Fitting an antibody Fv to a helical face of an O-methyltransferase family protein

This site asks a binder to cover exposed nonpolar side chains while finding partners for the charged and polar groups beside them, which lose water as the surfaces meet. It lies across helices of an O-methyltransferase family protein from the Terrabacteria group, and the sequence used may be a single domain. All structures and effects on binding described here are computed estimates, and none has been tested by experiment.

Target sequence: MDDLNKKYLIDLHQHQNSSIEVLREFAEVNEVPIVDRLTLDLIKQLIRMNNVKNILEIGTAIGYSSMQFASISDDIHVTTIERNETMIQYAKQNLATYHFENQVRIIEVML

Starting Fv: VH: EVQLQQSGPVLVKPGASVKISCKASGYTFTKFAMHWVRQSNGKSLEWIGRIDPEIDETSYKHNFKDKASLTVDKSSSTAYMELHSLTSEDSAVYYCARGLLGYWGQGTTLTVSS VL: QAVVTQESALTTSPGETVTLTCRSSTGAVKLTNLANWVQEKPDHLFTGLIAGTTNRMPGVPARFSGSLIGDKAALTITGAQTEDEAIYFCALYLDLEFVFGGGTKLTVL

Modelled complex:
């Protein structure tokens, strides 16, 4: 499958996962840091092209990017680190709601 | 200052279509989704749907999927809702509201009358 | 079909604390249901108060706060004022749709 066809399929898959896009709306309204769409799409494309299976993410926030990365394939595992207790609460509930608990693990850092 | 300016009141006959506009100002139009809501007989609110202007992605309440069509024009920072096959039951005040219902337009009264 | 339930009416007095609630027929309200609170004043003036359960919109007085209390979303007005007399709607994100409650008429006497 050439890169143009791969990009088309990635874009279609991302659209089909639009249920989590309300989280982007939440983040924009409430000024929670969230990866922009072009950066997200580029990273997802690199994950797919390099057959990445294990991801470490610094800064979980509400879990949006963690779940976007995990959504590429069932065999991808994301370890993500967060210190903000409110963000951790949001992320845990999002992982449960969108069924990513088996792929995404949050490391809570307490100060 | 965030402002949402809607098009004026509309009177149409049953079976017609109408297009209601919502012109946004005071913010970056593509950063926030636009929601559409109606209020019938000055009572409860019904969520109709939303559109993400950055990617033209829409979602609709299930009973509005065949009734409403949401679009945007990024160059004019304007959201549109087209309502199809109108009946008297569609008579209501229609509102646009930005991202998580935080900022509201002034409303557009739609009257469907024979 | 998800149903969102609010008190139909509440009465309070200036200076009192009053709490409005928002319940889902589908289960306990969670942070991911993005409870939004909107105020309707006379002449169809709608103002967003709380966006996403707890987050107060810019310019909204500090006496308004959003939270989860038990299985419900809640809007608390600490030190109600006469201008707070209004209809208050909540909306919950349920099954990829926003669902409004029926609204609570708050009277301040």
């Amino acid at each position: 499958m050439d890169d143009l066809n791969k990009k088309y399929l990635i874009d279609l898959h991302q659209h089909q996962n639009s249920s989590i896009e309300v989280l982007r709306e939440f983040a924009e309204v409430n000024e929670v840091p969230i990866v922009d769409r072009l950066t997200l799409d580029l990273i997802k494309q690199l994950i797919r092209m390099n057959n990445v299976k294990n991801i470490l993410e610094i800064g979980t926030a509400i879990g949006y990017s963690s779940m976007q990365f995990a959504s590429i394939s069932d065999d991808i595992h994301v370890t993500t680190i967060e210190r903000n207790e409110t963000m951790i609460q949001y992320a845990k509930q999002n992982l449960a709601t969108y069924h990513f608990e088996n792929q995404v693990r949050i490391i809570e850092v307490m100060l | 200052e965030v402002q949402l300016q809607q098009s004026g009141p509309v009177l149409v006959k049953p079976g017609a279509s109408v297009k209601i506009s919502c012109k946004a100002s005071g913010y970056t139009f593509t950063k926030f989704a636009m929601h559409w809501v109606r209020q019938s007989n000055g009572k409860s609110l019904e969520w109709i749907g939303r559109i993400d202007p950055e990617i033209d992605e829409t979602s609709y309440k299930h009973n509005f999927k065949d009734k409403a069509s949401l679009t945007v024009d990024k160059s004019s920072s304007t959201a549109y809702m087209e309502l199809h096959s109108l009946t008297s039951e569609d008579s209501a005040v229609y509102y646009c509201a930005r991202g998580l219902l935080g900022y509201w337009g002034q409303g557009t009264t739609l009257t469907v009358s024979s | 079909q998800a149903v969102v339930t609010q008190e139909s009416a509440l009465t309070t007095s200036p200076g009192e604390t009053v709490t409005l609630t928002c319940r889902s027929s589908t289960g306990a309200v969670k942070l991911t249901n993005l409870a939004n609170w909107v105020q309707e004043k006379p002449d169809h003036l709608f103002t967003g108060l709380i966006a996403g359960t707890t987050n107060r919109m810019p310019g909204v007085p500090a006496r308004f706060s959003g939270s989860l209390i038990g299985d419900k979303a809640a809007l608390t007005i600490t030190g109600a004022q006469t201008e707070d007399e209004a209809i208050y709607f909540c909306a919950l994100y349920l099954d990829l749709e926003f669902v409004f409650g029926g609204g609570t008429k708050l009277t301040v006497l």

Antibody residues carry the prefix H: for the heavy chain or L: for the light chain, and unprefixed residues belong to the target. Numbering runs sequentially along each chain shown.

In the starting model, the heavy chain meets the charged Glu25, Glu28 and Arg37 and the nonpolar Phe26 and Val29. The light chain lies over Val22, Phe26 and Asn30 and reaches the helix running from Gln89 to Thr97. Each step makes one or more replacements in the working design, the best so far, and is compared with it.

1. L:Gly52 to Glu changes a CDR-L2 residue that only grazes Phe26 and Tyr90. Predicted affinity is far lower, and the replacement is discarded. No reliable bound arrangement emerges, so the cause is uncertain, but a spot occupied by glycine beside aromatic rings may have neither room for a side chain nor a partner for its charge.

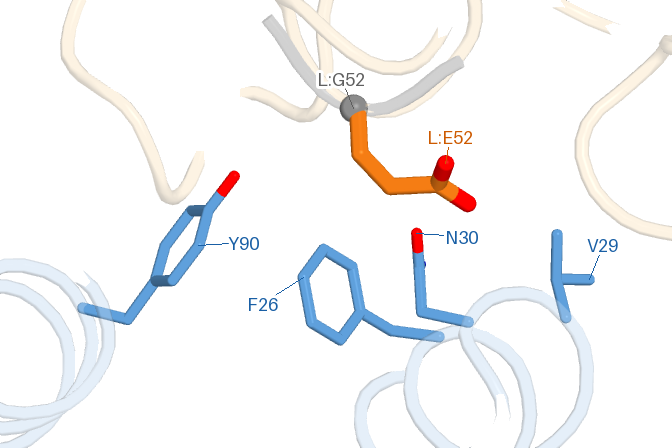
L:Gly52 to Glu near Phe26, Asn30 and Tyr90, with the old residue in gray, the new one in orange and target residues in blue. Throughout, dashed lines are the polar contacts of just the one model drawn; the text goes by what most predictions agree on, which may be fewer bonds.

2. H:Glu57 to Ile replaces a CDR-H2 acid in marginal contact with Glu21. The modelled interface is about as good as before, and the glutamate stays. Isoleucine finds no lasting contact, which suggests that this position is too peripheral for removing a like charge to matter.

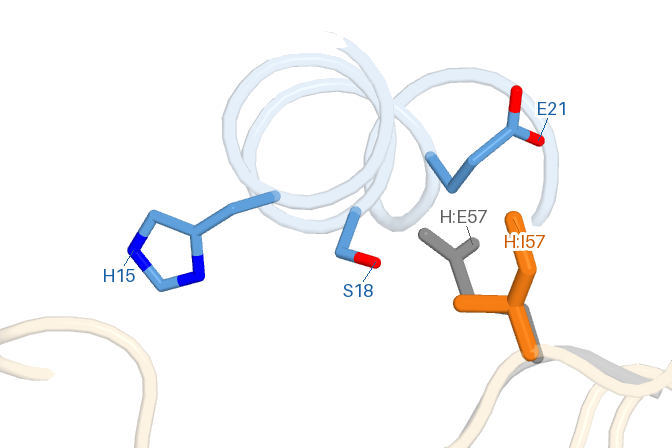
H:Glu57 to Ile, shown with His15, Ser18 and Glu21.

3. H:Gly99 to Tyr comes together with L:Lys30 to Gln. The glycine, in CDR-H3, brushes Glu25 and Val29, and the lysine, in CDR-L1, just reaches Qln93's side of the site, touching that residue lightly. The modelled interface deteriorates, so neither is kept. The tyrosine rests against Val29, and the glutamine skims Gln93 and Thr97. L:Asn55 gains contact with Val29, but H:Phe32 loses it, and H:Leu100 leaves Phe26. The large ring may displace its neighbours, although the two replacements cannot be judged separately.

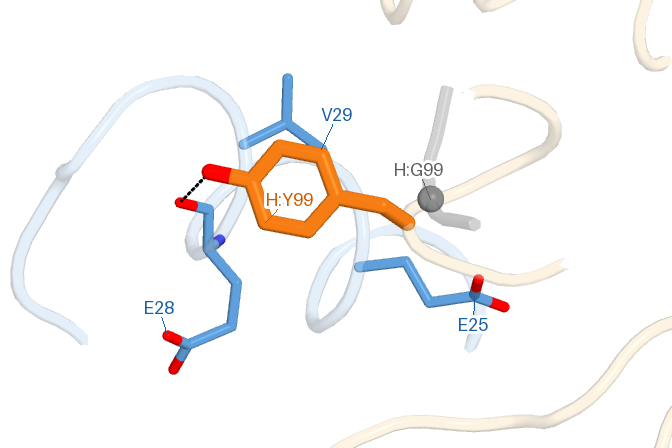
H:Gly99 to Tyr beside Glu25, Glu28 and Val29.

4. H:Ile55 to Leu moves the branch point of a CDR-H2 side chain lying against Arg37. Predicted affinity is lower, and isoleucine is retained. Leucine still meets Arg37 and also reaches Ile10, so the contacts do not explain the loss. Touching more of the target need not mean fitting it better.

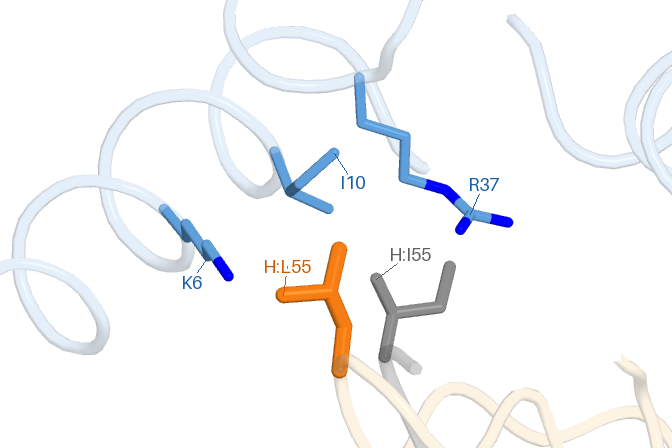
H:Ile55 to Leu with Lys6, Ile10 and Arg37.

5. L:Leu96 to His puts a polar ring in CDR-L3, where leucine leans on Ser19. Predicted affinity is essentially unchanged, and the working design keeps leucine. Histidine makes only glancing contact with Ser19, so close packing there seems to contribute little at this stage.

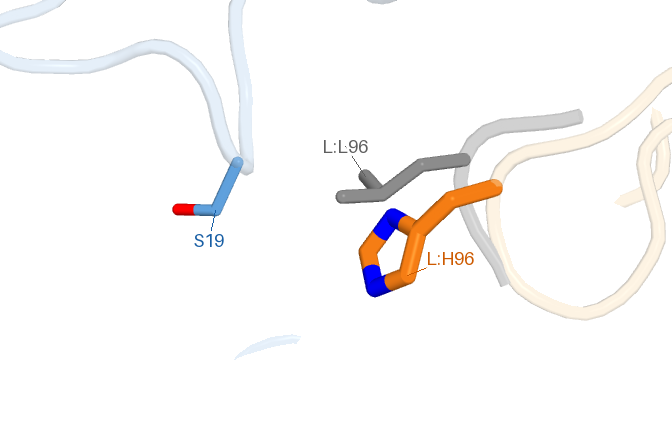
L:Leu96 to His next to Ser19.

6. H:Glu57 to Gln is paired with L:Leu31 to Val. The glutamate grazes Glu21, while the CDR-L1 leucine lies against Gln89, Tyr90 and Gln93 and has a backbone hydrogen bond to Gln93. The modelled interface holds level, and the pair is not carried forward. Glutamine lightly touches Gln14, Ser18 and Glu21, and H:Ile55 gains a backbone hydrogen bond to Gln14. Valine gives up Gln89 but preserves the other contacts. Small gains and losses may cancel, or both replacements may be neutral.

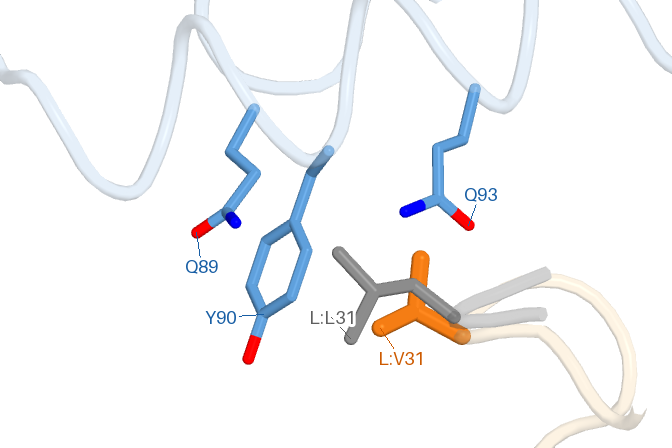
L:Leu31 to Val alongside Gln89, Tyr90 and Gln93.

7. L:Tyr93 to Gly removes the CDR-L3 ring that covers Val22. Predicted affinity falls sharply, and tyrosine stays. The variant cannot be placed on the target with confidence. Glycine probably leaves a hollow over Val22 and may also loosen the loop.

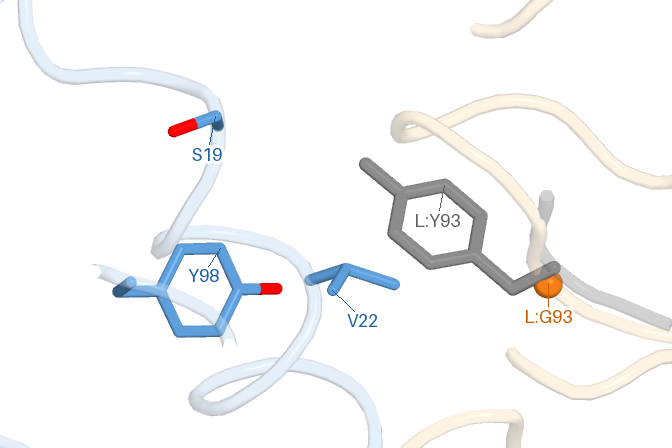
L:Tyr93 to Gly, laid onto the earlier design's pose, with Ser19, Val22 and Tyr98.

8. H:Phe32 to Leu shrinks a CDR-H1 residue that contacts Glu28 and Val29. There is little change in predicted affinity, so phenylalanine remains. Leucine holds on to Glu28 and loses Val29, a loss perhaps tolerated because H:Leu100 also covers that valine.

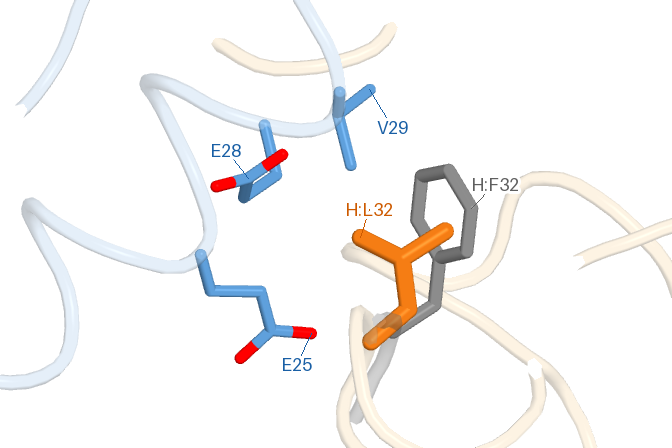
H:Phe32 to Leu near Glu25, Glu28 and Val29.

9. H:Glu57 to Asp shortens the acid that skims Glu21. The modelled interface neither improves nor deteriorates appreciably, and the replacement is set aside. Aspartate has no persistent target contact. With isoleucine and glutamine also neutral, neither charge nor length appears important here in this design.

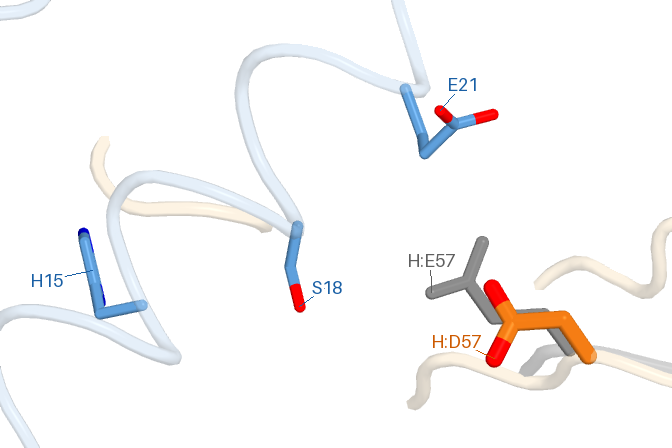
H:Glu57 to Asp, shown with His15, Ser18 and Glu21.

10. H:Gly99 to Ala accompanies L:Leu34 to Phe. The glycine lightly touches Glu25 and Val29, and the CDR-L1 leucine sits on Val22 and Phe26. The modelled interface improves, and both replacements enter the working design. Alanine settles against Glu25, while H:Ala33 loses its contact there. Phenylalanine spans Val22, Leu23 and Phe26. The ring plausibly buries more of this nonpolar patch, and a methyl group may fit where the tyrosine of step 3 is too bulky, but neither replacement can be credited alone.

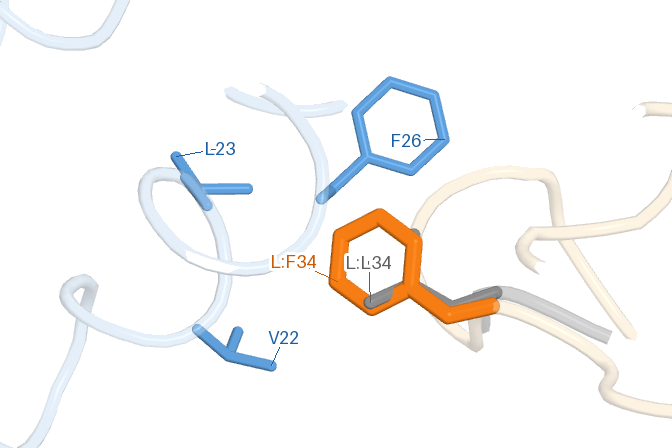
L:Leu34 to Phe with Val22, Leu23 and Phe26.

11. L:Tyr93 to Arg exchanges the ring over Val22 for a long, positively charged side chain. Predicted affinity is higher, and arginine is carried forward. It still covers Val22 and adds hydrogen bonds to Tyr98 and the backbone of Ser19. Elsewhere, H:Glu57 now hydrogen-bonds to Ser18, L:Asp95 rests on and hydrogen-bonds to His15, and L:Thr32 loses its bond to Thr97. Arginine's hydrocarbon stem probably supplies the packing that glycine lacks, while its tip reaches new polar partners.

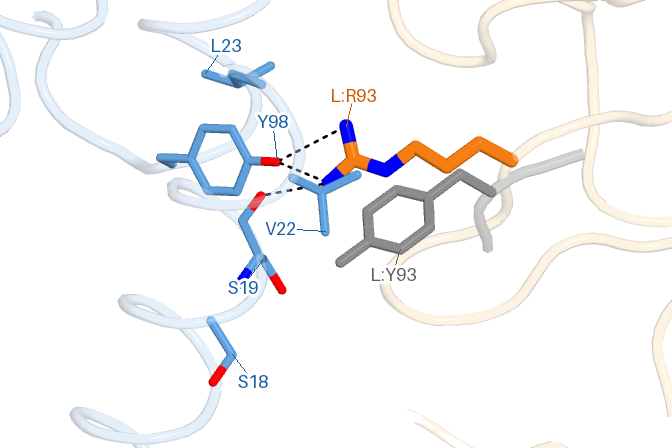
L:Tyr93 to Arg among Ser19, Val22 and Tyr98.

12. H:Leu100 to Ser is combined with L:Leu31 to Ile. The CDR-H3 leucine nestles against Glu25, Phe26 and Val29, with a backbone hydrogen bond to Glu25, and the light-chain leucine meets Gln89, Tyr90 and Gln93 as before. The modelled interface deteriorates severely, and both replacements are dropped. There is no dependable pose to inspect. Serine is the likelier cause, since it strips away central nonpolar bulk and L:31 accepts valine in step 6, but this step does not isolate it.

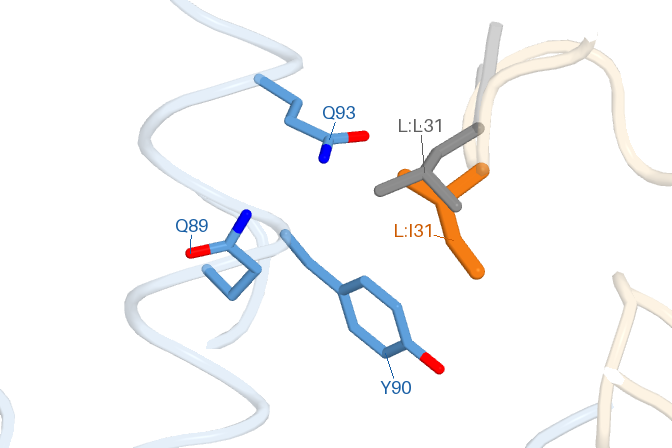
L:Leu31 to Ile alongside Gln89, Tyr90 and Gln93.

13. L:Asn55 to Leu alters a CDR-L2 amide that, in the working design, both touches and hydrogen-bonds to Asn30. Predicted affinity is much lower, so asparagine stays. Leucine keeps the contact but not the bond. Because the two side chains are similar in size, the likely cost is covering the target's amide without offering it a polar partner.

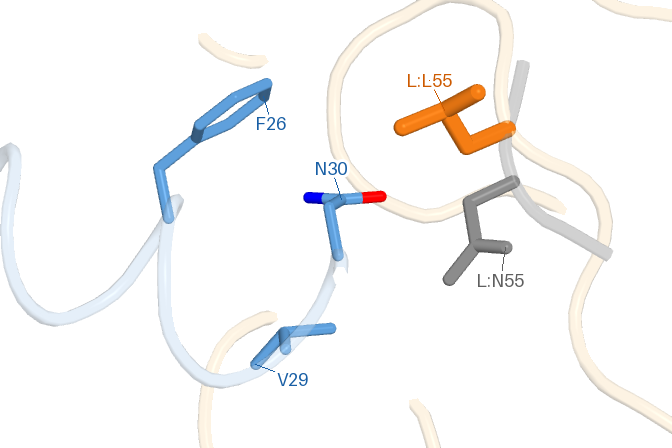
L:Asn55 to Leu near Phe26, Val29 and Asn30.

14. H:Leu100 to Trp enlarges the residue seated against Glu25, Phe26 and Val29. The result is a steep drop in predicted affinity, and leucine is kept. No trustworthy complex is obtained. The indole is probably too large for the space, and together with step 12 this suggests a need for a medium-sized nonpolar side chain.

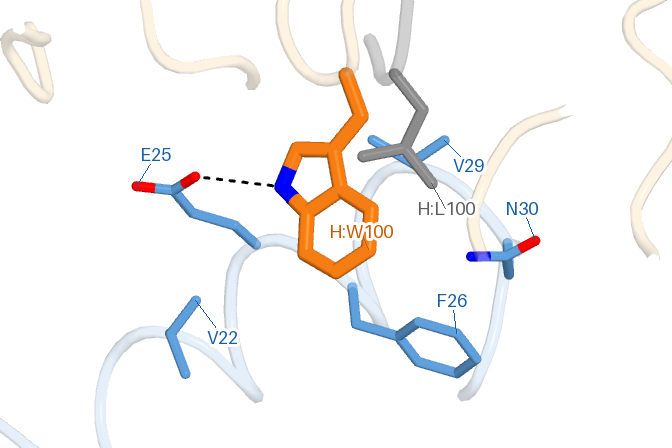
H:Leu100 to Trp with Val22, Glu25, Phe26 and Val29.

15. L:Thr32 to Pro changes a CDR-L1 residue that lies against Gln93 and Asn94. The modelled interface improves, and proline joins the working design. It touches the same residues, so contacts alone do not account for the gain. Its ring may hold the loop in a suitable shape, and the threonine hydroxyl may be dispensable because the bond to Thr97 is already gone.

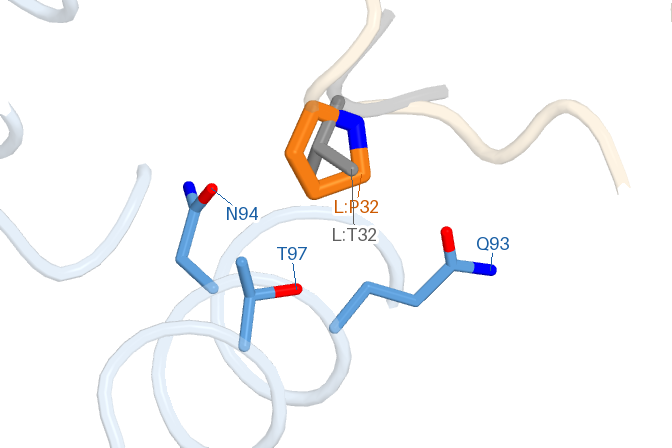
L:Thr32 to Pro beside Gln93, Asn94 and Thr97.

16. L:Leu96 to Met lengthens a side chain that by now contacts His15, Ser18 and Ser19. Predicted affinity is lower, and leucine remains. Methionine keeps those contacts and reaches Val22, but H:Ala33 loses the contact with Glu25 that it has regained in the working design. A small shift of the Fv, or the cost of ordering a more flexible side chain, could outweigh the added reach.

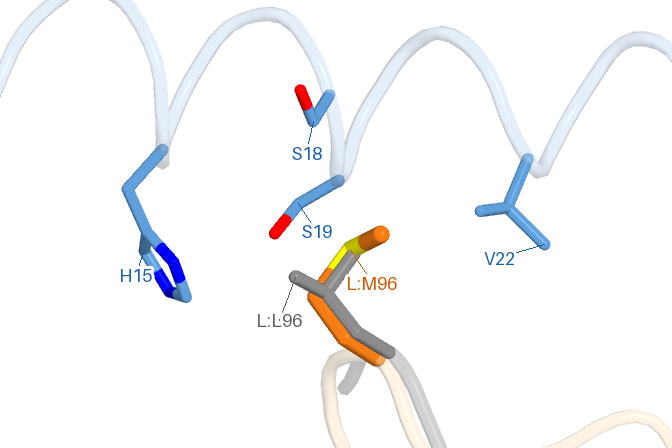
L:Leu96 to Met with His15, Ser18, Ser19 and Val22.

17. L:Phe98 to Trp widens a CDR-L3 ring that now only brushes Val22 and Glu25. The modelled interface deteriorates, and the replacement is not kept. Tryptophan presses against Val22, and L:Pro32 gains contact with Thr97. However, Glu25 loses its packing with H:His35 and its backbone hydrogen bond from H:Leu100, and the bond between H:Glu57 and Ser18 disappears. The bigger ring seems to gain its own contact by nudging the heavy chain out of place.

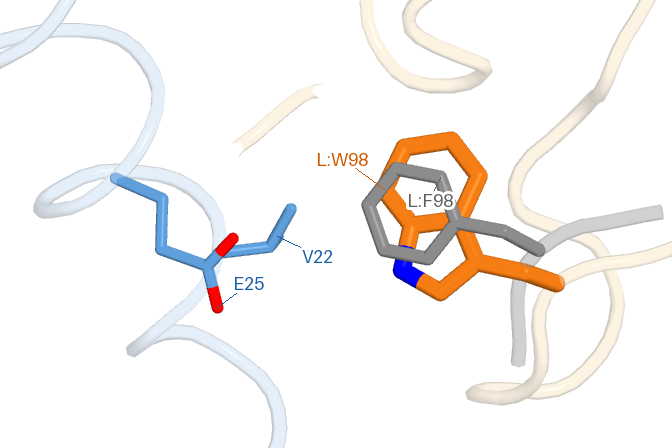
L:Phe98 to Trp next to Val22 and Glu25.

The best design overall is the one reached in step 15. It carries H:Gly99 to Ala, L:Thr32 to Pro, L:Leu34 to Phe and L:Tyr93 to Arg. Its predicted affinity is far higher than that of the starting Fv, and its interface is modelled with confidence.

Final Fv: VH: EVQLQQSGPVLVKPGASVKISCKASGYTFTKFAMHWVRQSNGKSLEWIGRIDPEIDETSYKHNFKDKASLTVDKSSSTAYMELHSLTSEDSAVYYCARALLGYWGQGTTLTVSS VL: QAVVTQESALTTSPGETVTLTCRSSTGAVKLPNFANWVQEKPDHLFTGLIAGTTNRMPGVPARFSGSLIGDKAALTITGAQTEDEAIYFCALRLDLEFVFGGGTKLTVL

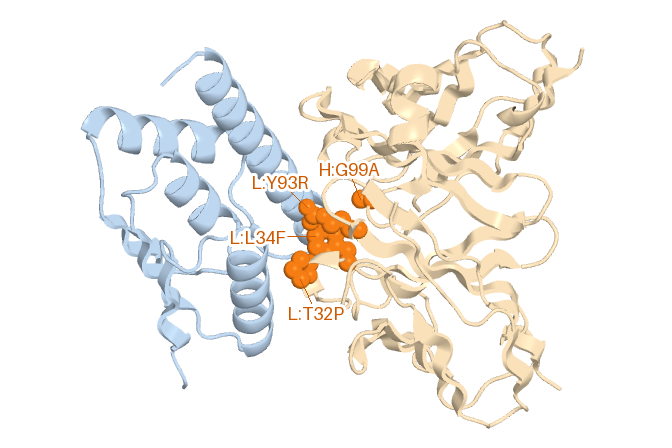
The whole final complex, with the target in pale blue, the binder in pale orange and side chains that differ from the start as orange spheres.

Against this target, the predictions favor closely fitted nonpolar cover for Val22, Leu23, Phe26 and Val29. Leucine at H:100 and phenylalanine at L:34 provide much of it, the latter tested only together with a small alanine at H:99. Around that patch they favor matched polar groups: asparagine at L:55 for Asn30, and arginine at L:93, which covers Val22 while bonding to Ser19 and Tyr98. Proline suits L:32, opposite Gln93 and Asn94. The final model also pairs Glu25 with H:His35 and H:Arg50, and Arg37 with H:Asp52 and H:Glu54, although no step tests those antibody residues.

The predictions disfavor glutamate in place of L:Gly52, loss of the side chain at L:93, a nonpolar residue facing Asn30, and tryptophan at H:100 or L:98. Even mild exchanges, leucine at H:55 or methionine at L:96, lower predicted affinity, whereas H:57 and H:32 tolerate the replacements tried in the starting design. Added contact appears most useful when it leaves the hydrogen bonds to Glu25 and the cover over the nonpolar patch intact.